# Minibinder substitutions against a Pseudonocardia core-binding domain

Target, a core-binding (CB) domain-containing protein from Pseudonocardia: MNITGTTLGPFVAWLVTRERDEQTRRRHRMVVEHYLVWCRTERVPRHERRARYLAVPPGGITGDHAAEALERFDEFRRIQALTEVADR

Starting design, a 73-residue minibinder: NSLIFVFRVFAEENGDEEMLRLVLRVERRLARIEDPAERRRVRRRAERRFFRLMKRRNPEFYRALRAELAAAQ

Predicted structure:
Amino acid sequence: MNITGTTLGPFVAWLVTRERDEQTRRRHRMVVEHYLVWCRTERVPRHERRARYLAVPPGGITGDHAAEALERFDEFRRIQALTEVADR
Amino acid sequence: NSLIFVFRVFAEENGDEEMLRLVLRVERRLARIEDPAERRRVRRRAERRFFRLMKRRNPEFYRALRAELAAAQ
Repeated sequence: MNITGTTLGPFVAWLVTRERDEQTRRRHRMVVEHYLVWCRTERVPRHERRARYLAVPPGGITGDHAAEALERFDEFRRIQALTEVADR
Repeated sequence: NSLIFVFRVFAEENGDEEMLRLVLRVERRLARIEDPAERRRVRRRAERRFFRLMKRRNPEFYRALRAELAAAQ
């Protein structure tokens, strides 16, 4: 089961509005997907997750690429949170 | 886990006032629905409507969006 499905879909959809380059979007999606699974399996304290993930990036992805993807994800999360508050 | 905010961002960036009004109307309606199951049904119906509208107005953006959502599944 894709445990990232409820968050990943909206993120990649939003990313189309921010990033025109398809390769860059694919790279961001792969990092964020991996990060979300990693957070579930590694039981890392919430405030340490970003730093510890970036310290040991997955193979084939530079630390800079991982940091860029997570920065986009943080931006998305802020926008999503504001929208969900308005829906209440 | 709503795509409605994506349609809002799209409408705002393109200056599409008609689409923006529709998105805001849907958002206000969803805010009044307390039953989560009904809210999801109404949201999905609205999303289908917005996809059809976007396909008409910006096919290239529509295709990119559909491709990214499929890849994320």

The site was mostly helical, comprising the target's stretch from L8 to R29 and a second from F76 to R88 that ended in a loop. It offered nonpolar side chains such as V12, V16, W14 and F76, along with several arginines and acidic residues.

All structures and binding outcomes here were computed, and none was measured. Each round was compared with the parent, meaning the best design up to that point. The first parent was the starting design, which could not be placed reliably on the target.

## Binder helices 4 and 2

Round 1 made L65K in helix 4, and the target was predicted to find this binder a looser partner. A nonpolar side chain became a charged one, but neither version had a dependable pose from which to read a cause.

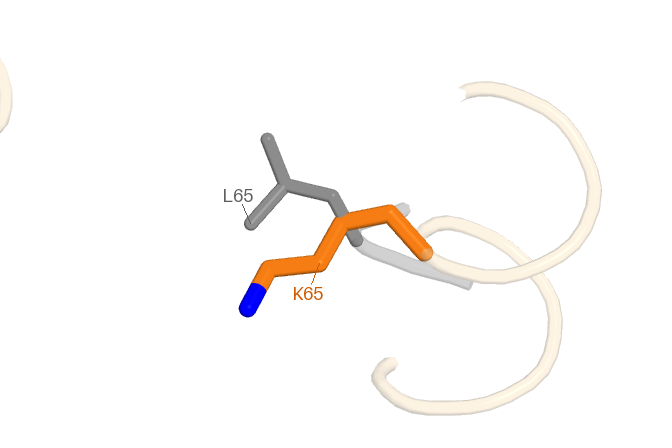
L65K, with the old binder overlaid on the new pose and no target residue near enough to draw; close-ups show old side chains gray, new ones orange and target residues blue. Throughout, dashed lines are the polar contacts of just the one model drawn; the text follows the consensus of the predictions, so the two can differ.

Where round 2 made F61L+L69A, predicted affinity slipped. Both substitutions shrank nonpolar side chains on helix 4, possibly removing useful surface, though the binding geometry remained uncertain.

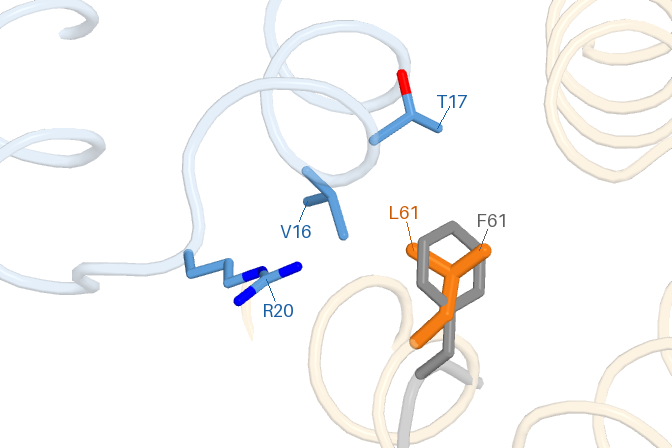
F61L with target V16, T17 and R20.

Following A31G in round 3, modelled binding was essentially unaltered. Removing this methyl group from helix 2 left the pose unresolved, and the parent was retained.

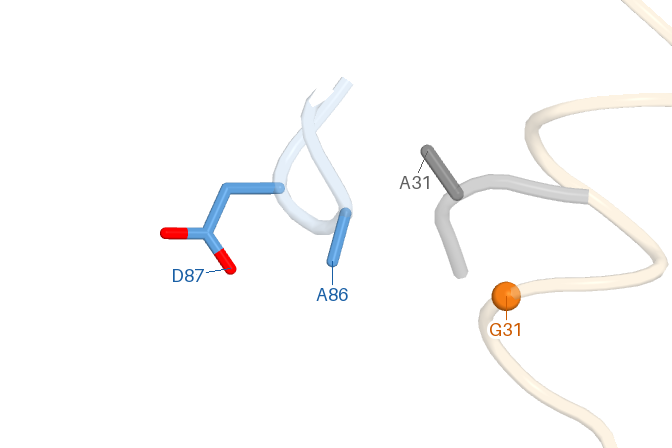
A31G with target A86 and D87.

Round 4 tried L22A, and computed binding showed no clear movement. This helix 2 truncation also gave no trustworthy contacts and was not kept.

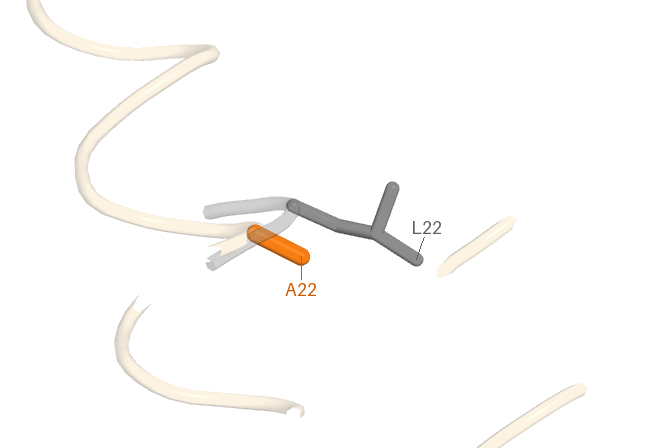
L22A, with no target residue near enough to draw.

## Binder helices 1 and 4

The L3F+L65Q variant of round 5 was predicted to engage the target less strongly than the parent did. It put an aromatic ring on helix 1 and a polar amide on helix 4. Without a reliable pose, the loss could not be traced to either.

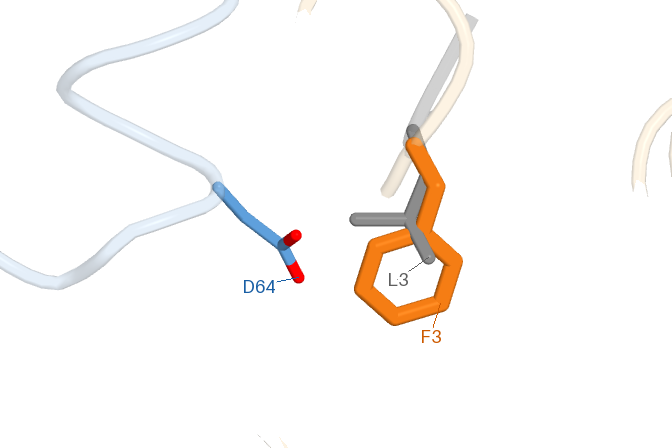
L3F with target D64, the old binder overlaid on the new pose.

My read on round 6, F5W+A72S, was a probable loss in predicted affinity. The helix 1 ring grew and a helix 4 alanine gained a hydroxyl, but no credible interface emerged to separate their effects.

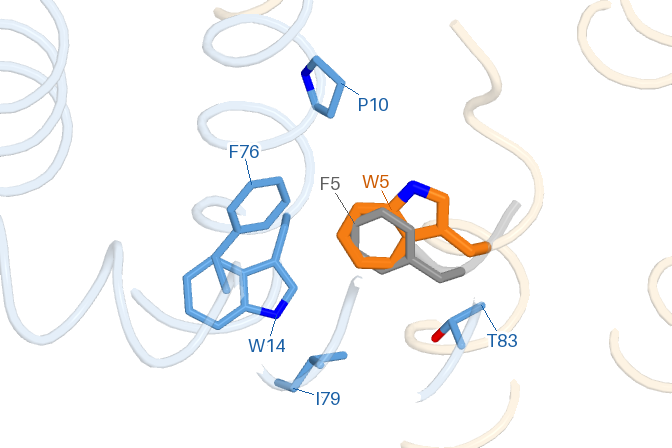
F5W with target P10, W14, F76, I79 and T83.

With L3I+E68R engineered in for round 7, the binder was modelled as a looser partner. The pair combined a change of branching on helix 1 with a charge reversal on helix 4, and its placement was too uncertain to explain the result.

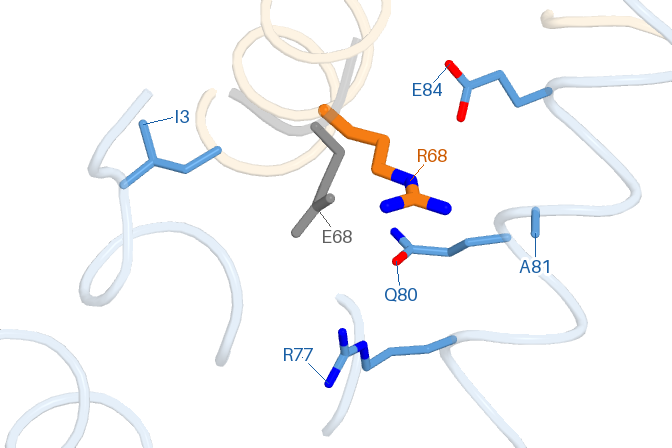
E68R with target I3, R77, Q80, A81 and E84, the old binder overlaid on the new pose.

Where E13Y was made in round 8, computed affinity fell. The substitution stood alone, suggesting that glutamate suited this helix 1 position better than tyrosine, although no dependable contacts showed why.

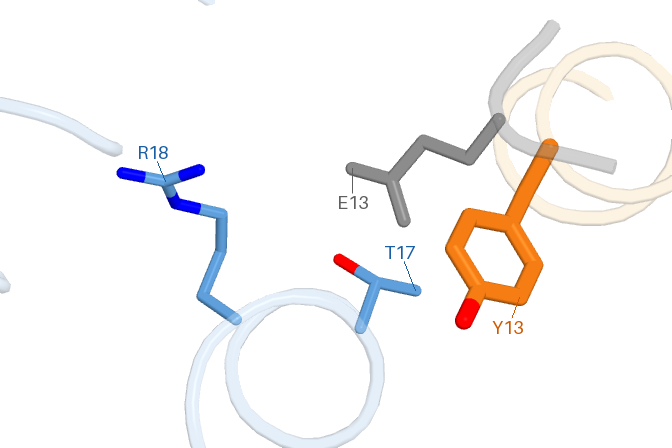
E13Y with target T17 and R18.

Following A64E+L65A in round 9, predicted binding was reduced, again without a settled pose. Every variant that replaced binder L65 had fared worse, hinting that its nonpolar bulk mattered, though only L65K had tested the position alone. The starting design remained the parent.

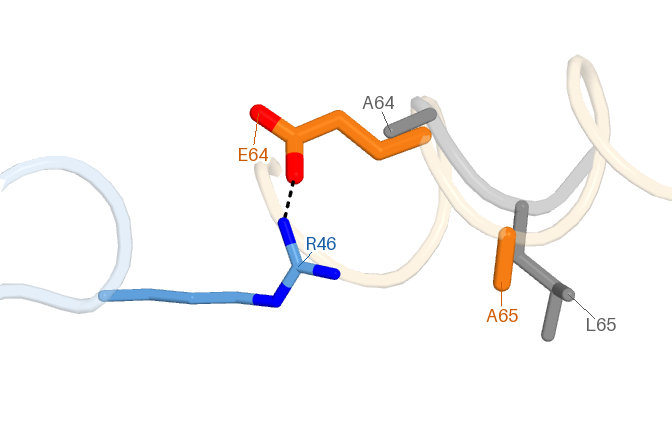
A64E+L65A with target R46, the old binder overlaid on the new pose.

## Binder positions 5 and 27, the N-terminus and helix 4

Round 10 combined F5W+E27Q, and predicted binding moved sharply upward. The binder now had a well-defined pose. Its W5 lay against target W14, F76, Q80, T83 and E84, while Q27 on helix 2 rested against target D87.

Tryptophan's broad ring plausibly suited that partly aromatic patch, and neutral glutamine may have relieved repulsion from D87. Neither could take sole credit, particularly as F5W had accompanied a loss when paired with A72S. This variant became the parent.

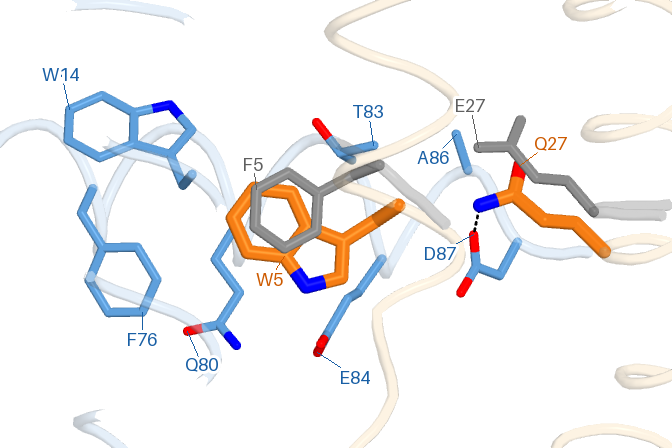
F5W+E27Q with target W14, F76, Q80, T83, E84, A86 and D87.

The N1H+L69F variant of round 11 was predicted to engage the target far less strongly than the parent did. Binder N1 had hydrogen-bonded to the backbone of target T6 and touched P10, while binder L69 had sat against target G9. The variant had no reliable pose. Histidine may have disturbed the hydrogen bond, or phenylalanine may have been too bulky so close to the target's backbone.

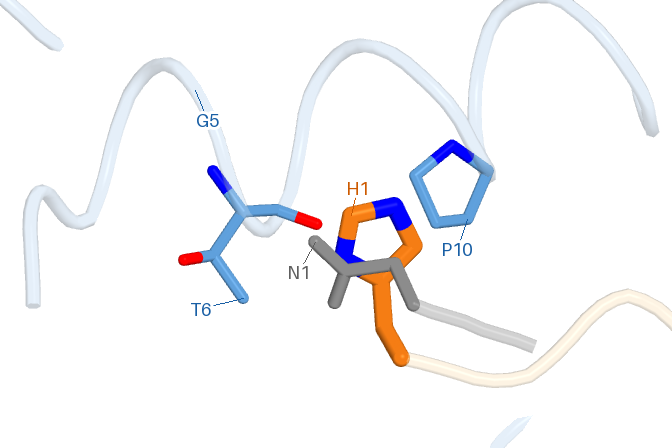
N1H with target G5, T6 and P10.

I read round 12, F61V+A64P, as a large loss in predicted affinity. Binder F61 had covered target V16 and T17, whereas A64 had only grazed target V16 and R25. The defined pose disappeared. Valine offered less reach than phenylalanine and proline tends to disrupt helices, so either could have undone the fit of helix 4.

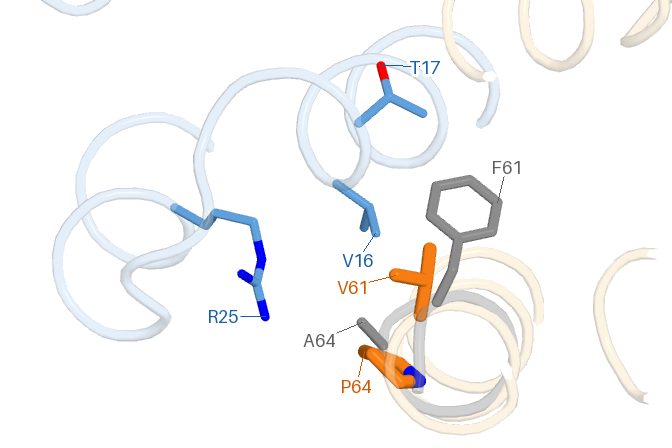
F61V+A64P with target V16, T17 and R25.

Given W5I+E68Y in round 13, the binder was expected to be a much looser partner. Binder W5 had occupied the patch around target W14 and F76. Binder E68 had lain along target V12 and V16 and formed a salt bridge with R25. Removing both the large ring and the charge left no dependable pose, and their shares of the loss were unclear.

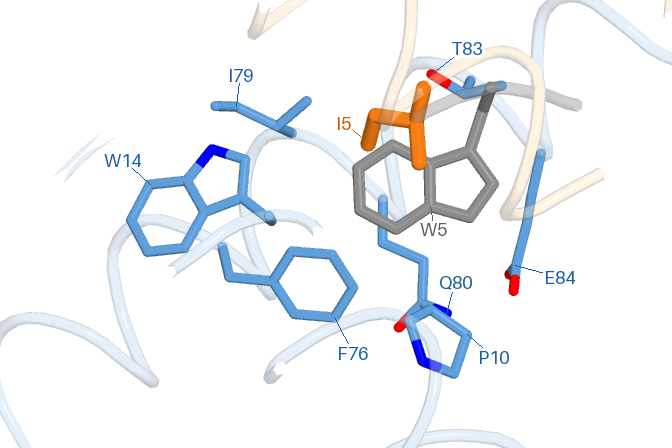
W5I with target P10, W14, F76, I79, Q80, T83 and E84.

## The target's C-terminal loop, arginines and aromatic patch

Where round 14 made A31V, predicted affinity climbed. The binder's alanine had only brushed target D87 and R88, but valine settled against target V85, a likely gain in nonpolar packing. Elsewhere, binder R39 gained a salt bridge to target D87, and binder N1 lost contact with target P10.

Glycine had made little difference here, though in a design without a defined pose, so the benefit may have depended on helix 2 already being positioned beside the loop. A31V was carried forward.

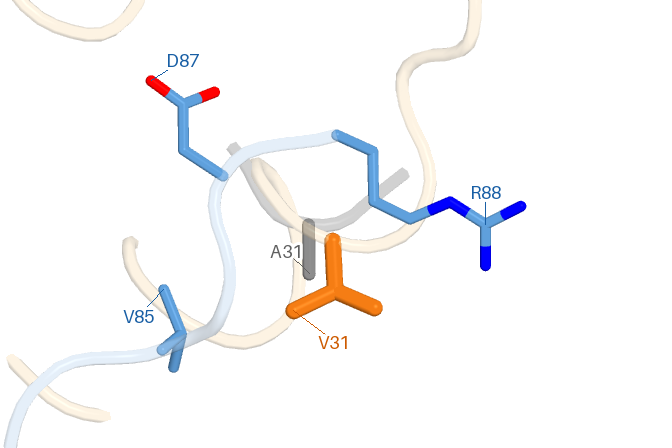
A31V with target V85, D87 and R88.

Following E13P+E68D in round 15, modelled binding was greatly reduced. Binder E13 had formed a salt bridge with target R18, whereas proline made no lasting contact and may have distorted helix 1. The shorter D68 kept target V16 and the R25 salt bridge and added a bridge to R29, but it lost V12 and lay near the like-charged E22.

Binder W5 also lost target I79 and E84, and binder V9 lost target T17, although binder L69 gained target V12. The new contacts evidently did not compensate, but neither substitution was tested alone.

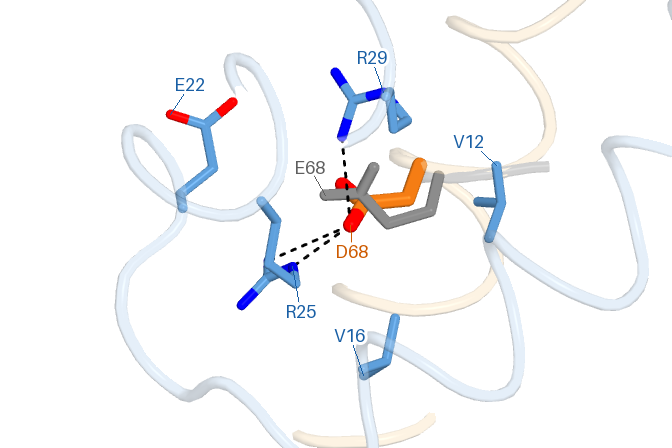
E68D with target V12, V16, E22, R25 and R29.

Round 16 tried W5E, and predicted binding headed steeply downward. The tryptophan had spanned target W14, F76, I79, Q80, T83 and E84, and with glutamate there the binder could no longer be placed reliably. This single substitution marked position 5 as central, probably because a smaller, acidic side chain could not cover the nonpolar patch and might be repelled by E84.

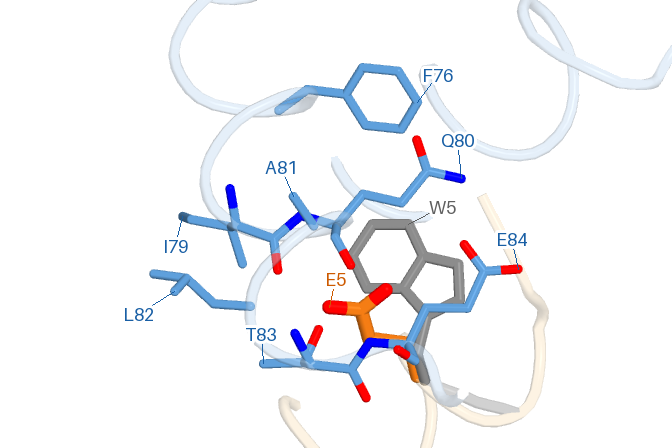
W5E, overlaid on the earlier design's pose, with target F76, I79, Q80, T83 and E84.

## The margins of the interface

The F10Y+A46E variant of round 17 was predicted to engage the target more strongly than the parent did. Binder position 10 on helix 1 only skimmed target T17 with either ring, and position 46 on helix 3 made no persistent contact before or after. The contacts did not explain the gain. Both substitutions were carried forward.

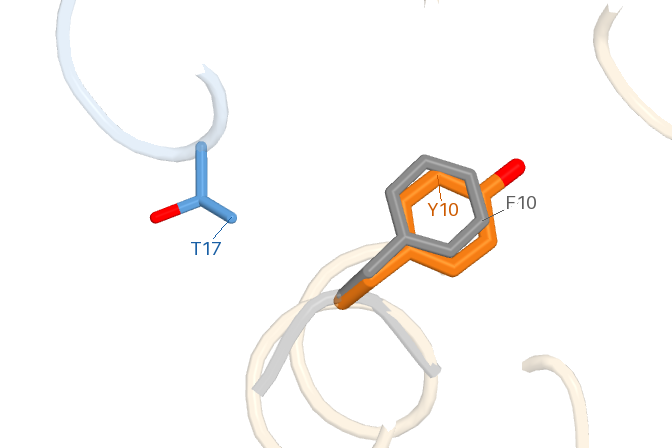
F10Y with target T17.

My read on round 18, E12K+L22A, was probably no real difference in predicted affinity. Neither binder position, on helices 1 and 2 respectively, held a steady contact in either version, which fitted their tolerance of change. Binder R8 picked up a contact with target T83 without evident benefit, and the parent stayed.

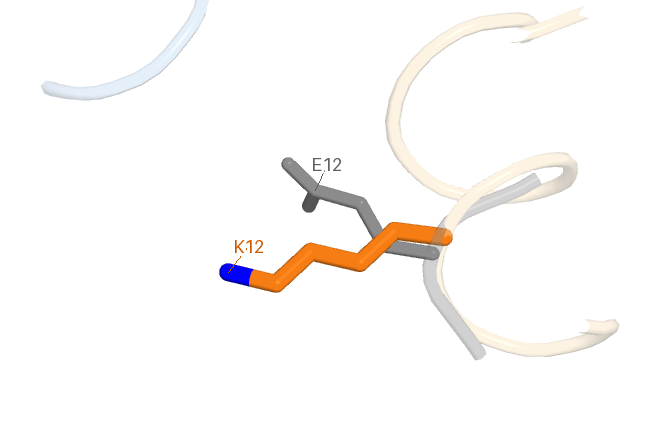
E12K, with no target residue near enough to draw.

## What this target wants from a binder

The best design came from round 17 and carried F5W+F10Y+E27Q+A31V+A46E. It had a confidently modelled interface and was predicted to bind far better than the starting design.

Final sequence: NSLIWVFRVYAEENGDEEMLRLVLRVQRRLVRIEDPAERRRVRRREERRFFRLMKRRNPEFYRALRAELAAAQ

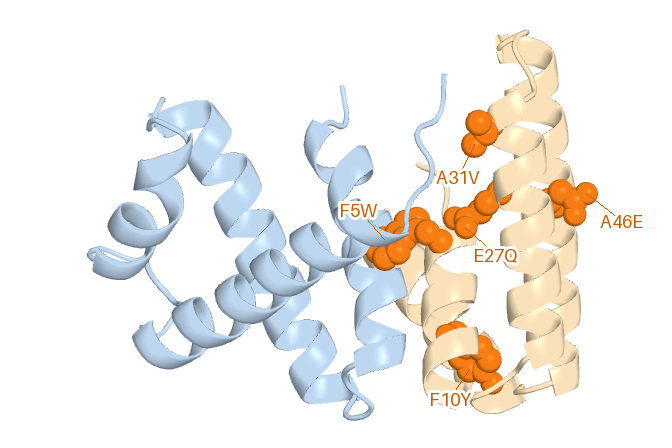
The final complex, with the target pale blue, the binder pale orange and side chains that differ from the start as orange spheres.

The predictions favored a large aromatic side chain at binder position 5, where tryptophan covered the patch around target W14, F76 and I79. Beside it, binder L3, V6 and V9 supplied nonpolar contacts along target P10, A13, W14 and T17. Helix 4 added another nonpolar face, with F61 on target V16 and T17, L65 on A13, L69 on G9, and A72 on L8 and V12.

Around these faces, the predictions favored complementary charges: binder E13 and E68 opposite target R18 and R25, and binder R39 and R43 opposite target D87, though those binder arginines were never varied. At the loop, they favored a compact nonpolar valine at binder position 31 against target V85. Neutral binder Q27 also touched V85 and hydrogen-bonded to the backbone of target T83.

The clearest thing to avoid was glutamate at binder position 5. The models also argued against losing E13 or L65 and, on the weaker evidence of paired substitutions, against replacing E68, shrinking F61, resizing L69 or putting proline into the contacting helices.